Scientist: The target is a cytosolic protein from Falsibacillus.

Target sequence: MSFFGRVLQRFQHQCETSEHHIDPSLETHYYRTSFDKAYEAVGQLFSKDVYEAVSHSKEHGEWGFMKKGSEPFFIIASVVTVRPFETAVDFKLTYEKTKVTGPYPSMKNEIISFYRELDKILPYLGKK

Starting minibinder: MTPEEQLLTLDPERRLFLAAARLSNARKHARRGEGSGKPSEREREIRAAYAARAEELEAFVERLVREELQ

Structure prediction before any mutation:
Amino acid sequence: MSFFGRVLQRFQHQCETSEHHIDPSLETHYYRTSFDKAYEAVGQLFSKDVYEAVSHSKEHGEWGFMKKGSEPFFIIASVVTVRPFETAVDFKLTYEKTKVTGPYPSMKNEIISFYRELDKILPYLGKK
Amino acid sequence: MTPEEQLLTLDPERRLFLAAARLSNARKHARRGEGSGKPSEREREIRAAYAARAEELEAFVERLVREELQ
Repeated sequence: MSFFGRVLQRFQHQCETSEHHIDPSLETHYYRTSFDKAYEAVGQLFSKDVYEAVSHSKEHGEWGFMKKGSEPFFIIASVVTVRPFETAVDFKLTYEKTKVTGPYPSMKNEIISFYRELDKILPYLGKK
Repeated sequence: MTPEEQLLTLDPERRLFLAAARLSNARKHARRGEGSGKPSEREREIRAAYAARAEELEAFVERLVREELQ
């Protein structure tokens, strides 16, 4: 195992969205909106005190939040405009504590909730 | 402040964790839409941008790991 591979093994609990995900509830959502509006909307979604902004880069279409409390998820949101007014939002959650086993269903439910809220504030187009 | 500079304000364990998570995410997007047909010019640009991002993050992660081992 490479030196690099040994470092990455520390991150054993992740849940993410993708194109054509085998789980339909984790398929990427698309919105009929500009990059700027989508990026701003994602920021608003995580404006609650339970989230701490850890890093962000509008240049890369990326937000990074840490959920505060006893279960600190690291949340990466990615905003990608693939065509004019066709903007994808993807999520990747990583569980920081390596001692706690198996919160995949909890992370999945968080993503479903994020999309449910985002669908209310952006014009949802569908999935690919 | 650059996204990497933002991470350097965190303790060593947390910044490595977050940098590795960001690297994994960049690699995912570098393969966005792979296998779903002939990519458009825009899709190729997006993949290339994330591939470049992944290379930057890889170098950053390697630096953090070396500093941790010393």

Colleague: Every structure and outcome here is a computed prediction, with no experimental measurement behind it.

Scientist: What happens with S24D in the binder's second helix, together with V65R in its third?

Colleague: Predicted binding is stronger, and this mutant becomes the current lead. Ser24 hydrogen-bonds to the target's Lys92, whereas Asp24 forms a salt bridge with it, despite the like-charged target Glu16 nearby. Val65 has no lasting contact, but Arg65 reaches target Phe3, close to the positive target Arg6. Either change could supply the gain.

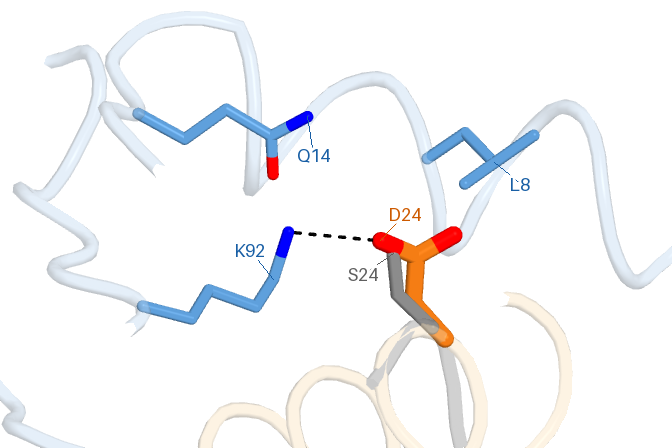
S24D near target Leu8, Gln14 and Lys92, with the old side chain gray, the new one orange and target residues blue. Each close-up shows one of several predicted models, with close polar atoms joined by dashes; the discussion ignores those that don't recur across predictions.

Scientist: And Q6L in the first helix, with E56L in the third?

Colleague: That mutant ranks far lower. Leu6 still rests against target Ser55, but cannot make glutamine's hydrogen bonds to the backbone and side chain of target His56. Binder position 56 gives up only a glancing contact with target His60, and the binder's Arg14 loses its salt bridge to target Glu96. The lost polar contacts are a plausible cause.

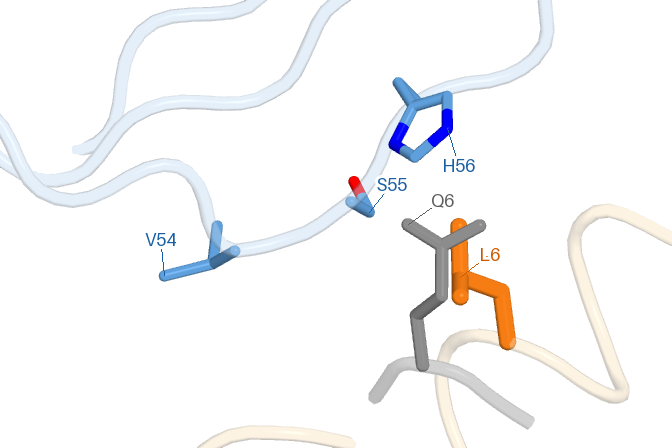
Q6L beside target Val54, Ser55 and His56.

Scientist: What about S36T, in the loop after the second helix?

Colleague: Predicted affinity is essentially unchanged, so Ser36 stays. Neither serine nor threonine keeps a contact with the target, so the extra methyl group probably has nothing to act on.

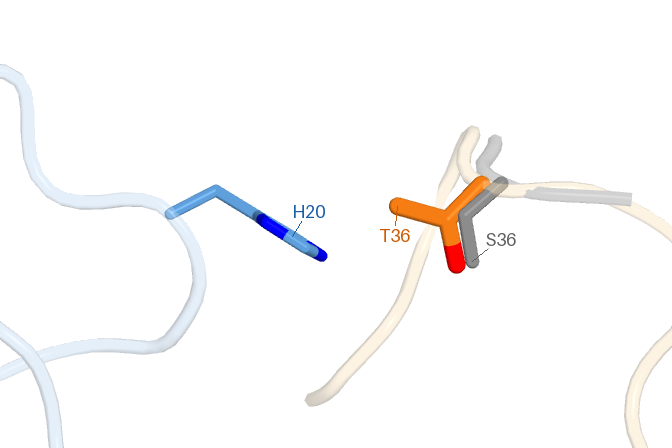
S36T shown with target His20.

Scientist: How does P3V fare, near the start of the first helix?

Colleague: It ranks about level with the current lead and is not kept. Pro3 touches target Ser57, while valine also spreads over Ser55 and His56, and binder Arg22 gains a hydrogen bond to the target's Ser55 backbone. Broader contact at this edge brings no evident benefit.

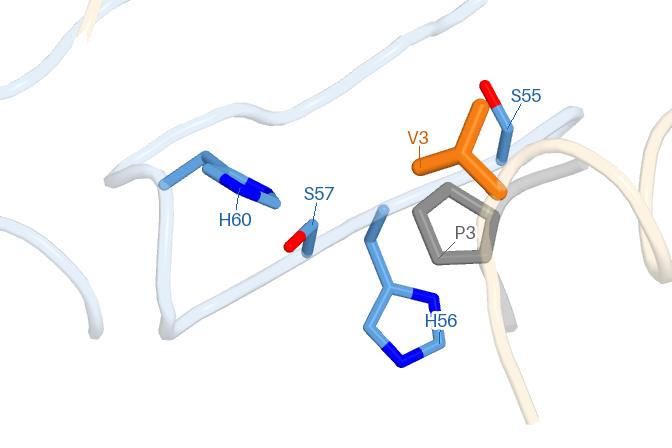
P3V alongside target Ser55, His56, Ser57 and His60.

Scientist: What does D24N do?

Colleague: It is predicted to diminish binding. Asparagine is about the size of aspartate but neutral, and only grazes target Leu8 and Lys92. The salt bridge disappears, as does the packing of binder Asn25 against that lysine. This suggests that the negative charge is useful in the current lead.

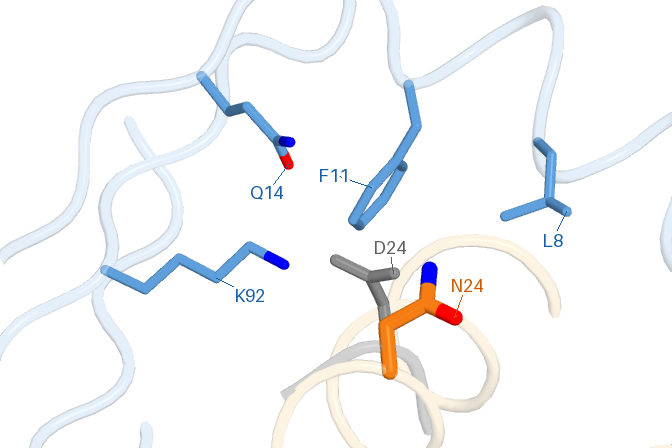
D24N near target Leu8, Phe11, Gln14 and Lys92.

Scientist: Suppose L7V in the first helix comes with A21K in the second?

Colleague: Predicted binding is weaker. Binder position 7 only brushes target Val54 and Ser55 either way. Ala21 sits against target Phe11 and Phe74; lysine keeps Phe74, meets Thr94 and hydrogen-bonds to Gln14 on the target. Meanwhile, binder Asp24 loses its salt bridge. A long, positive side chain may disturb that pairing, though its effect is not separated from that of L7V.

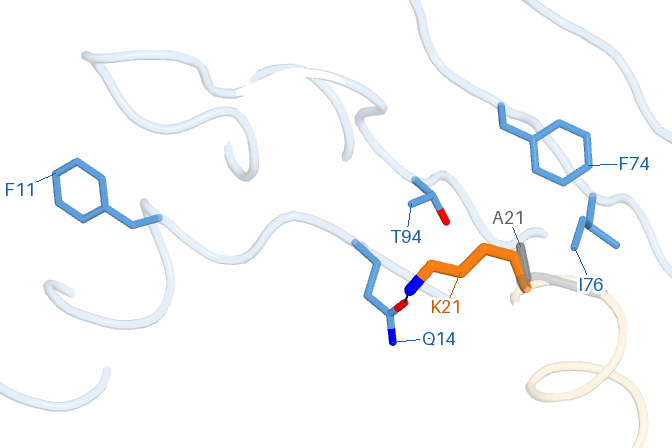
A21K among target Phe11, Gln14, Phe74, Ile76 and Thr94.

Scientist: And L16I with N25S, both in the second helix?

Colleague: Predicted affinity decreases sharply. Neither residue at binder position 16 holds a target contact. Asn25 hydrogen-bonds to target Ser78 and lies against Ile76 and Lys92; the shorter serine keeps only the hydrogen bond. Binder Arg14 gains some packing, but Leu18 leaves target Met66, and binder Ala21 and Arg22 leave target Phe74. The helix appears to sit less snugly on the target's sheet.

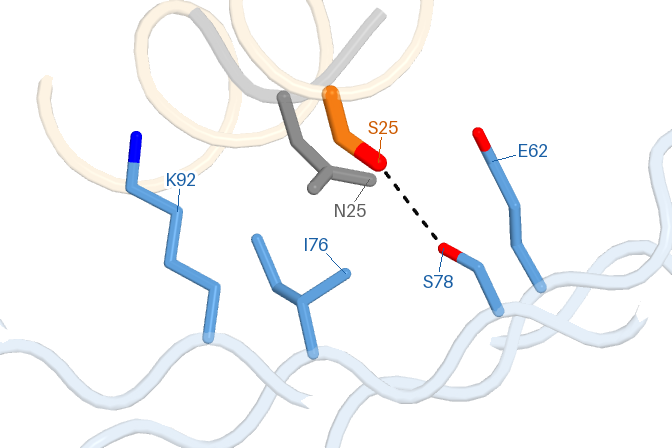
N25S with target Glu62, Ile76, Ser78 and Lys92.

Scientist: What comes of F17S in the second helix plus Y50S in the third?

Colleague: The pair ranks lower. Phe17 covers target Arg10, Phe11, Thr94 and Glu96, whereas serine reaches only Glu96, with a hydrogen bond. Ser50 loses tyrosine's contact with target Val80, and binder Gln6, Lys28 and Ile46 shed contacts too. Removing the rings probably leaves too little buried surface, but their shares of the loss are unknown.

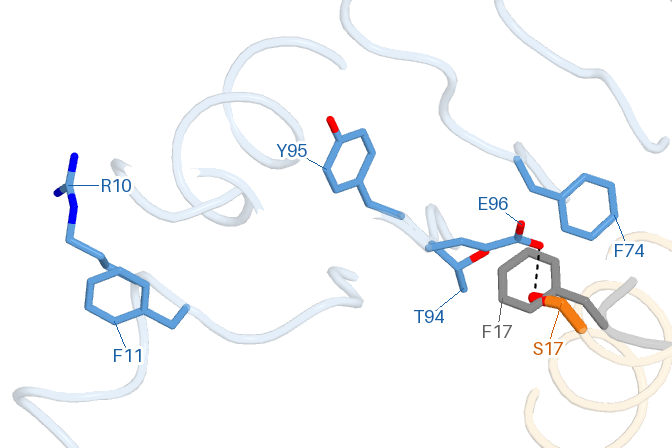
F17S amid target Arg10, Phe11, Phe74, Thr94, Tyr95 and Glu96.

Scientist: How about A20L, midway along the second helix?

Colleague: Predicted binding hardly moves, and alanine is retained. Ala20 touches target Val7 and Phe11, while leucine touches only Phe11, and binder Lys28 slips off target Glu16. The added bulk seems tolerated without finding more surface to cover.

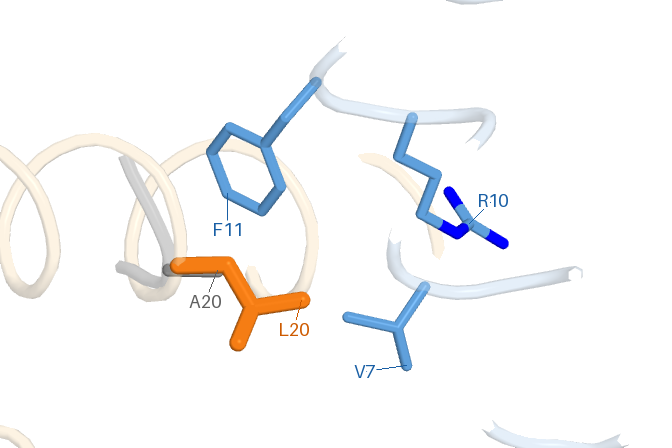
A20L next to target Val7, Arg10 and Phe11.

Scientist: Back in the first helix, what does Q6T give?

Colleague: Weaker predicted binding. Threonine stays against target Ser55 but, like leucine, loses the hydrogen bonds to target His56. A new contact between binder Arg32 and target Val80 does not compensate. Polarity alone seems insufficient here: glutamine's reach and amide group probably both matter.

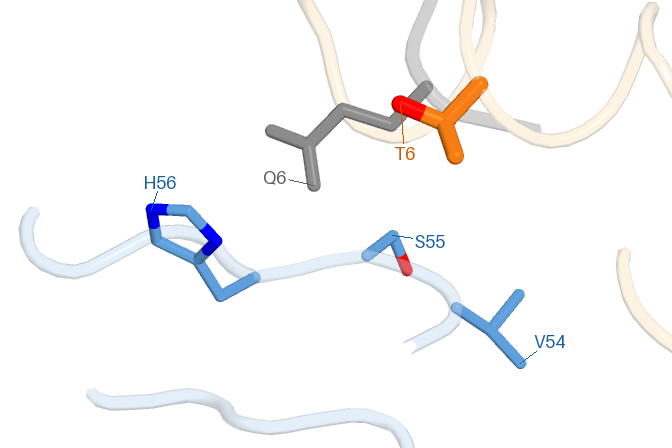
Q6T beside target Val54, Ser55 and His56.

Scientist: And R14I, early in the second helix?

Colleague: This change is predicted to diminish binding. Arginine's salt bridge with target Glu96 gives way to a hydrophobic contact with target Phe74. Binder Ala21 and Arg22 lose their hold on that ring, and binder Leu18 parts from target Met66. The cost could come from the missing charge, the rearranged packing or both.

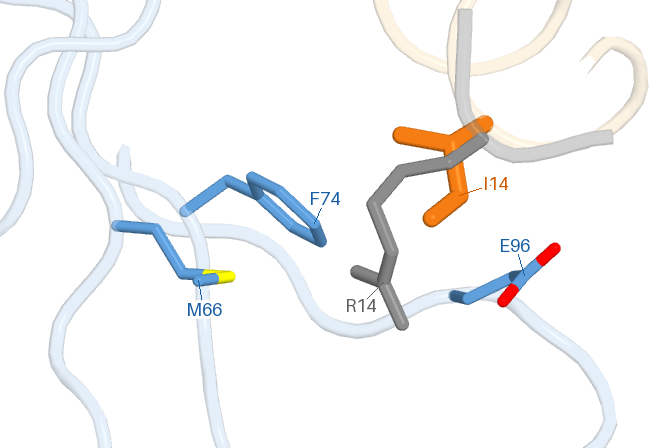
R14I with target Met66, Phe74 and Glu96.

Scientist: What about its neighbor, with E13W?

Colleague: The mutant ranks much the same and is not carried forward. Glu13 only skims target Arg10, whereas tryptophan lies across the target's Phe3, Arg6, Val7 and Arg10. Binder Arg14 and Leu16 add contacts too, although Gln6 loses its hydrogen bond to the target's His56 side chain. Covering the target's N-terminal stretch may be worth little.

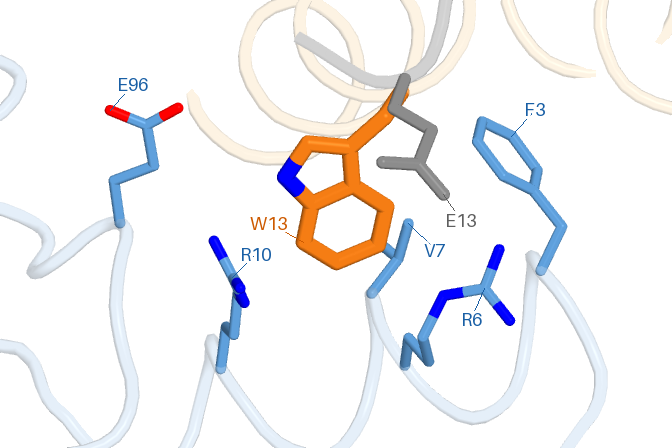
E13W near target Phe3, Arg6, Val7, Arg10 and Glu96.

Scientist: What does N25S do by itself?

Colleague: Predicted binding is far weaker, so the earlier drop does not require L16I. Here serine makes only faint contact with target Ile76 and Ser78, without the hydrogen bond. Binder Arg22, Lys28 and Arg42 lose packing, though Glu43 gains a salt bridge to target Arg83. Since serine fares badly with or without its hydrogen bond, asparagine's fit against target Ile76 and Lys92 probably matters.

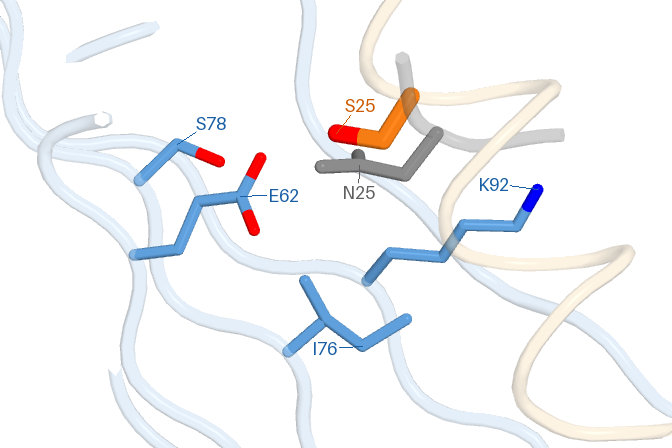
N25S alone, near target Glu62, Ile76, Ser78 and Lys92.

Scientist: And E13L?

Colleague: Predicted affinity decreases. Leucine engages target Phe3 and Arg10 more than glutamate does, but binder Leu18 loses target Met66 and binder Arg22 loses target Phe74. Tryptophan causes neither loss, so disturbed central packing may explain the difference better than removal of the charge.

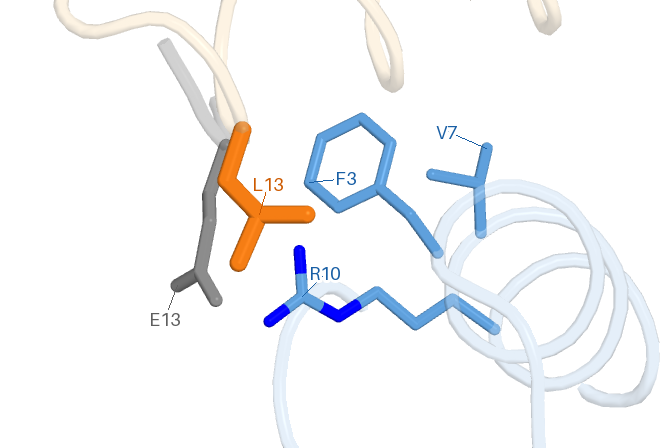
E13L next to target Phe3, Val7 and Arg10.

Scientist: What happens with L18P, within the second helix?

Colleague: It is predicted to boost binding, and this mutant becomes the current lead. Leu18 contacts target Met66 and Phe74; proline contacts Val54 and Phe74, while binder Phe17 settles onto the pair that leucine covered. Binder Arg14 switches its salt bridge from target Glu96 to Glu52, and binder Asp24 loses its bridge to target Lys92. Proline usually strains a helix, but here its compact ring may let the neighbors fit better.

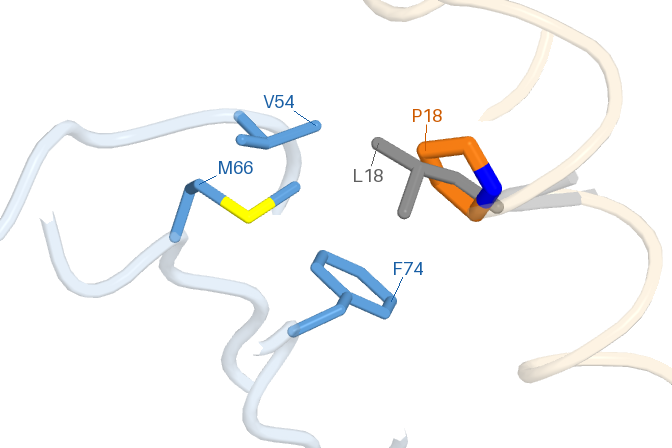
L18P among target Val54, Met66 and Phe74.

Scientist: One helical turn along, how does R22F do?

Colleague: Predicted affinity increases, so Phe22 joins the current lead. Arg22 hydrogen-bonds to target Ser55, forms a salt bridge with Glu62 and touches Phe74. Phenylalanine gives up the polar links and lies over the target's Glu62, Trp63, Gly64, Phe74 and Ile76. Glycine has no side chain, so it probably leaves a hollow in the sheet that a flat, nonpolar ring can fill.

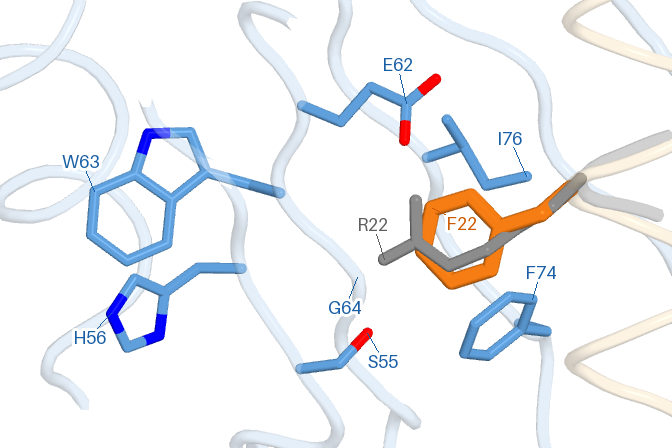
R22F with target Ser55, Glu62, Trp63, Gly64, Phe74 and Ile76.

Scientist: And F22W at that same position?

Colleague: It ranks lower, so phenylalanine stays. Tryptophan covers the same target residues and adds a hydrogen bond to Ser55, while binder Tyr50 gains one to the target's His60 backbone. The contacts don't explain the decline; the larger ring may simply fit less comfortably.

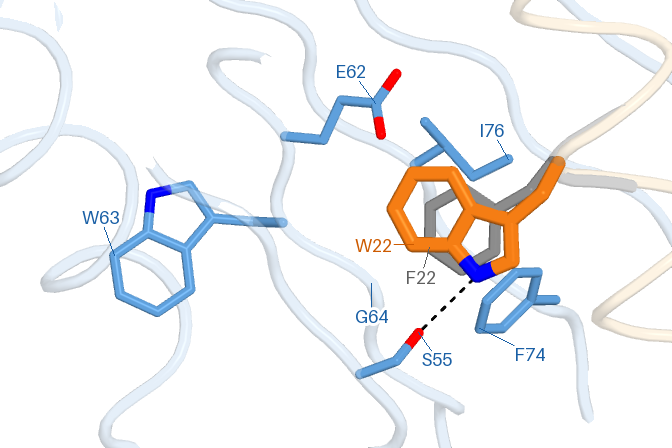
F22W with target Ser55, Glu62, Trp63, Gly64, Phe74 and Ile76.

Scientist: Which design comes out best overall?

Colleague: The one carrying L18P, R22F, S24D and V65R. It ranks far higher than the start, and its interface is predicted with confidence.

Final sequence: MTPEEQLLTLDPERRLFPAAAFLDNARKHARRGEGSGKPSEREREIRAAYAARAEELEAFVERLRREELQ

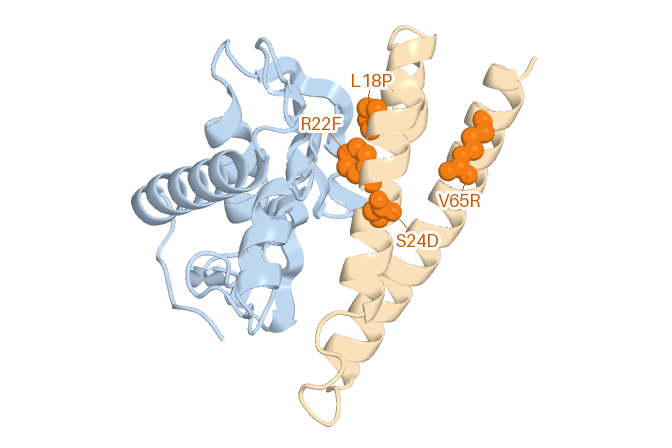
The whole final complex, with the target pale blue, the binder pale orange and side chains that differ from the start as orange spheres.

Scientist: So what does this target want from a binder?

Colleague: The predictions favor a helix fitted closely to the target's sheet. Binder Phe17, Pro18, Ala21 and Phe22 gather around target Phe74, mixing aromatic rings with compact side chains. Beside them, binder Asn25 supplies an amide that both packs and hydrogen-bonds to target Ser78.

Around that core, they favor Gln6 for reaching target His56, and Arg14 for pairing with a target glutamate. Asp24 is preferred to asparagine when tried, though neither it nor Arg65 keeps a steady contact in the final complex. The binder's Lys28, His29, Arg32, Arg42 and Arg53 add polar contacts, and its Ile46 and Tyr50 cover target Val80, but none of these is varied alone.

The predictions argue against serine at binder position 25, shorter side chains at 6, isoleucine at 14, leucine at 13, tryptophan at 22, and removing the rings at 17 and 50 together. Extra contact at the edges earns little, and mutants that loosen the packing on target Met66 and Phe74 rank lower.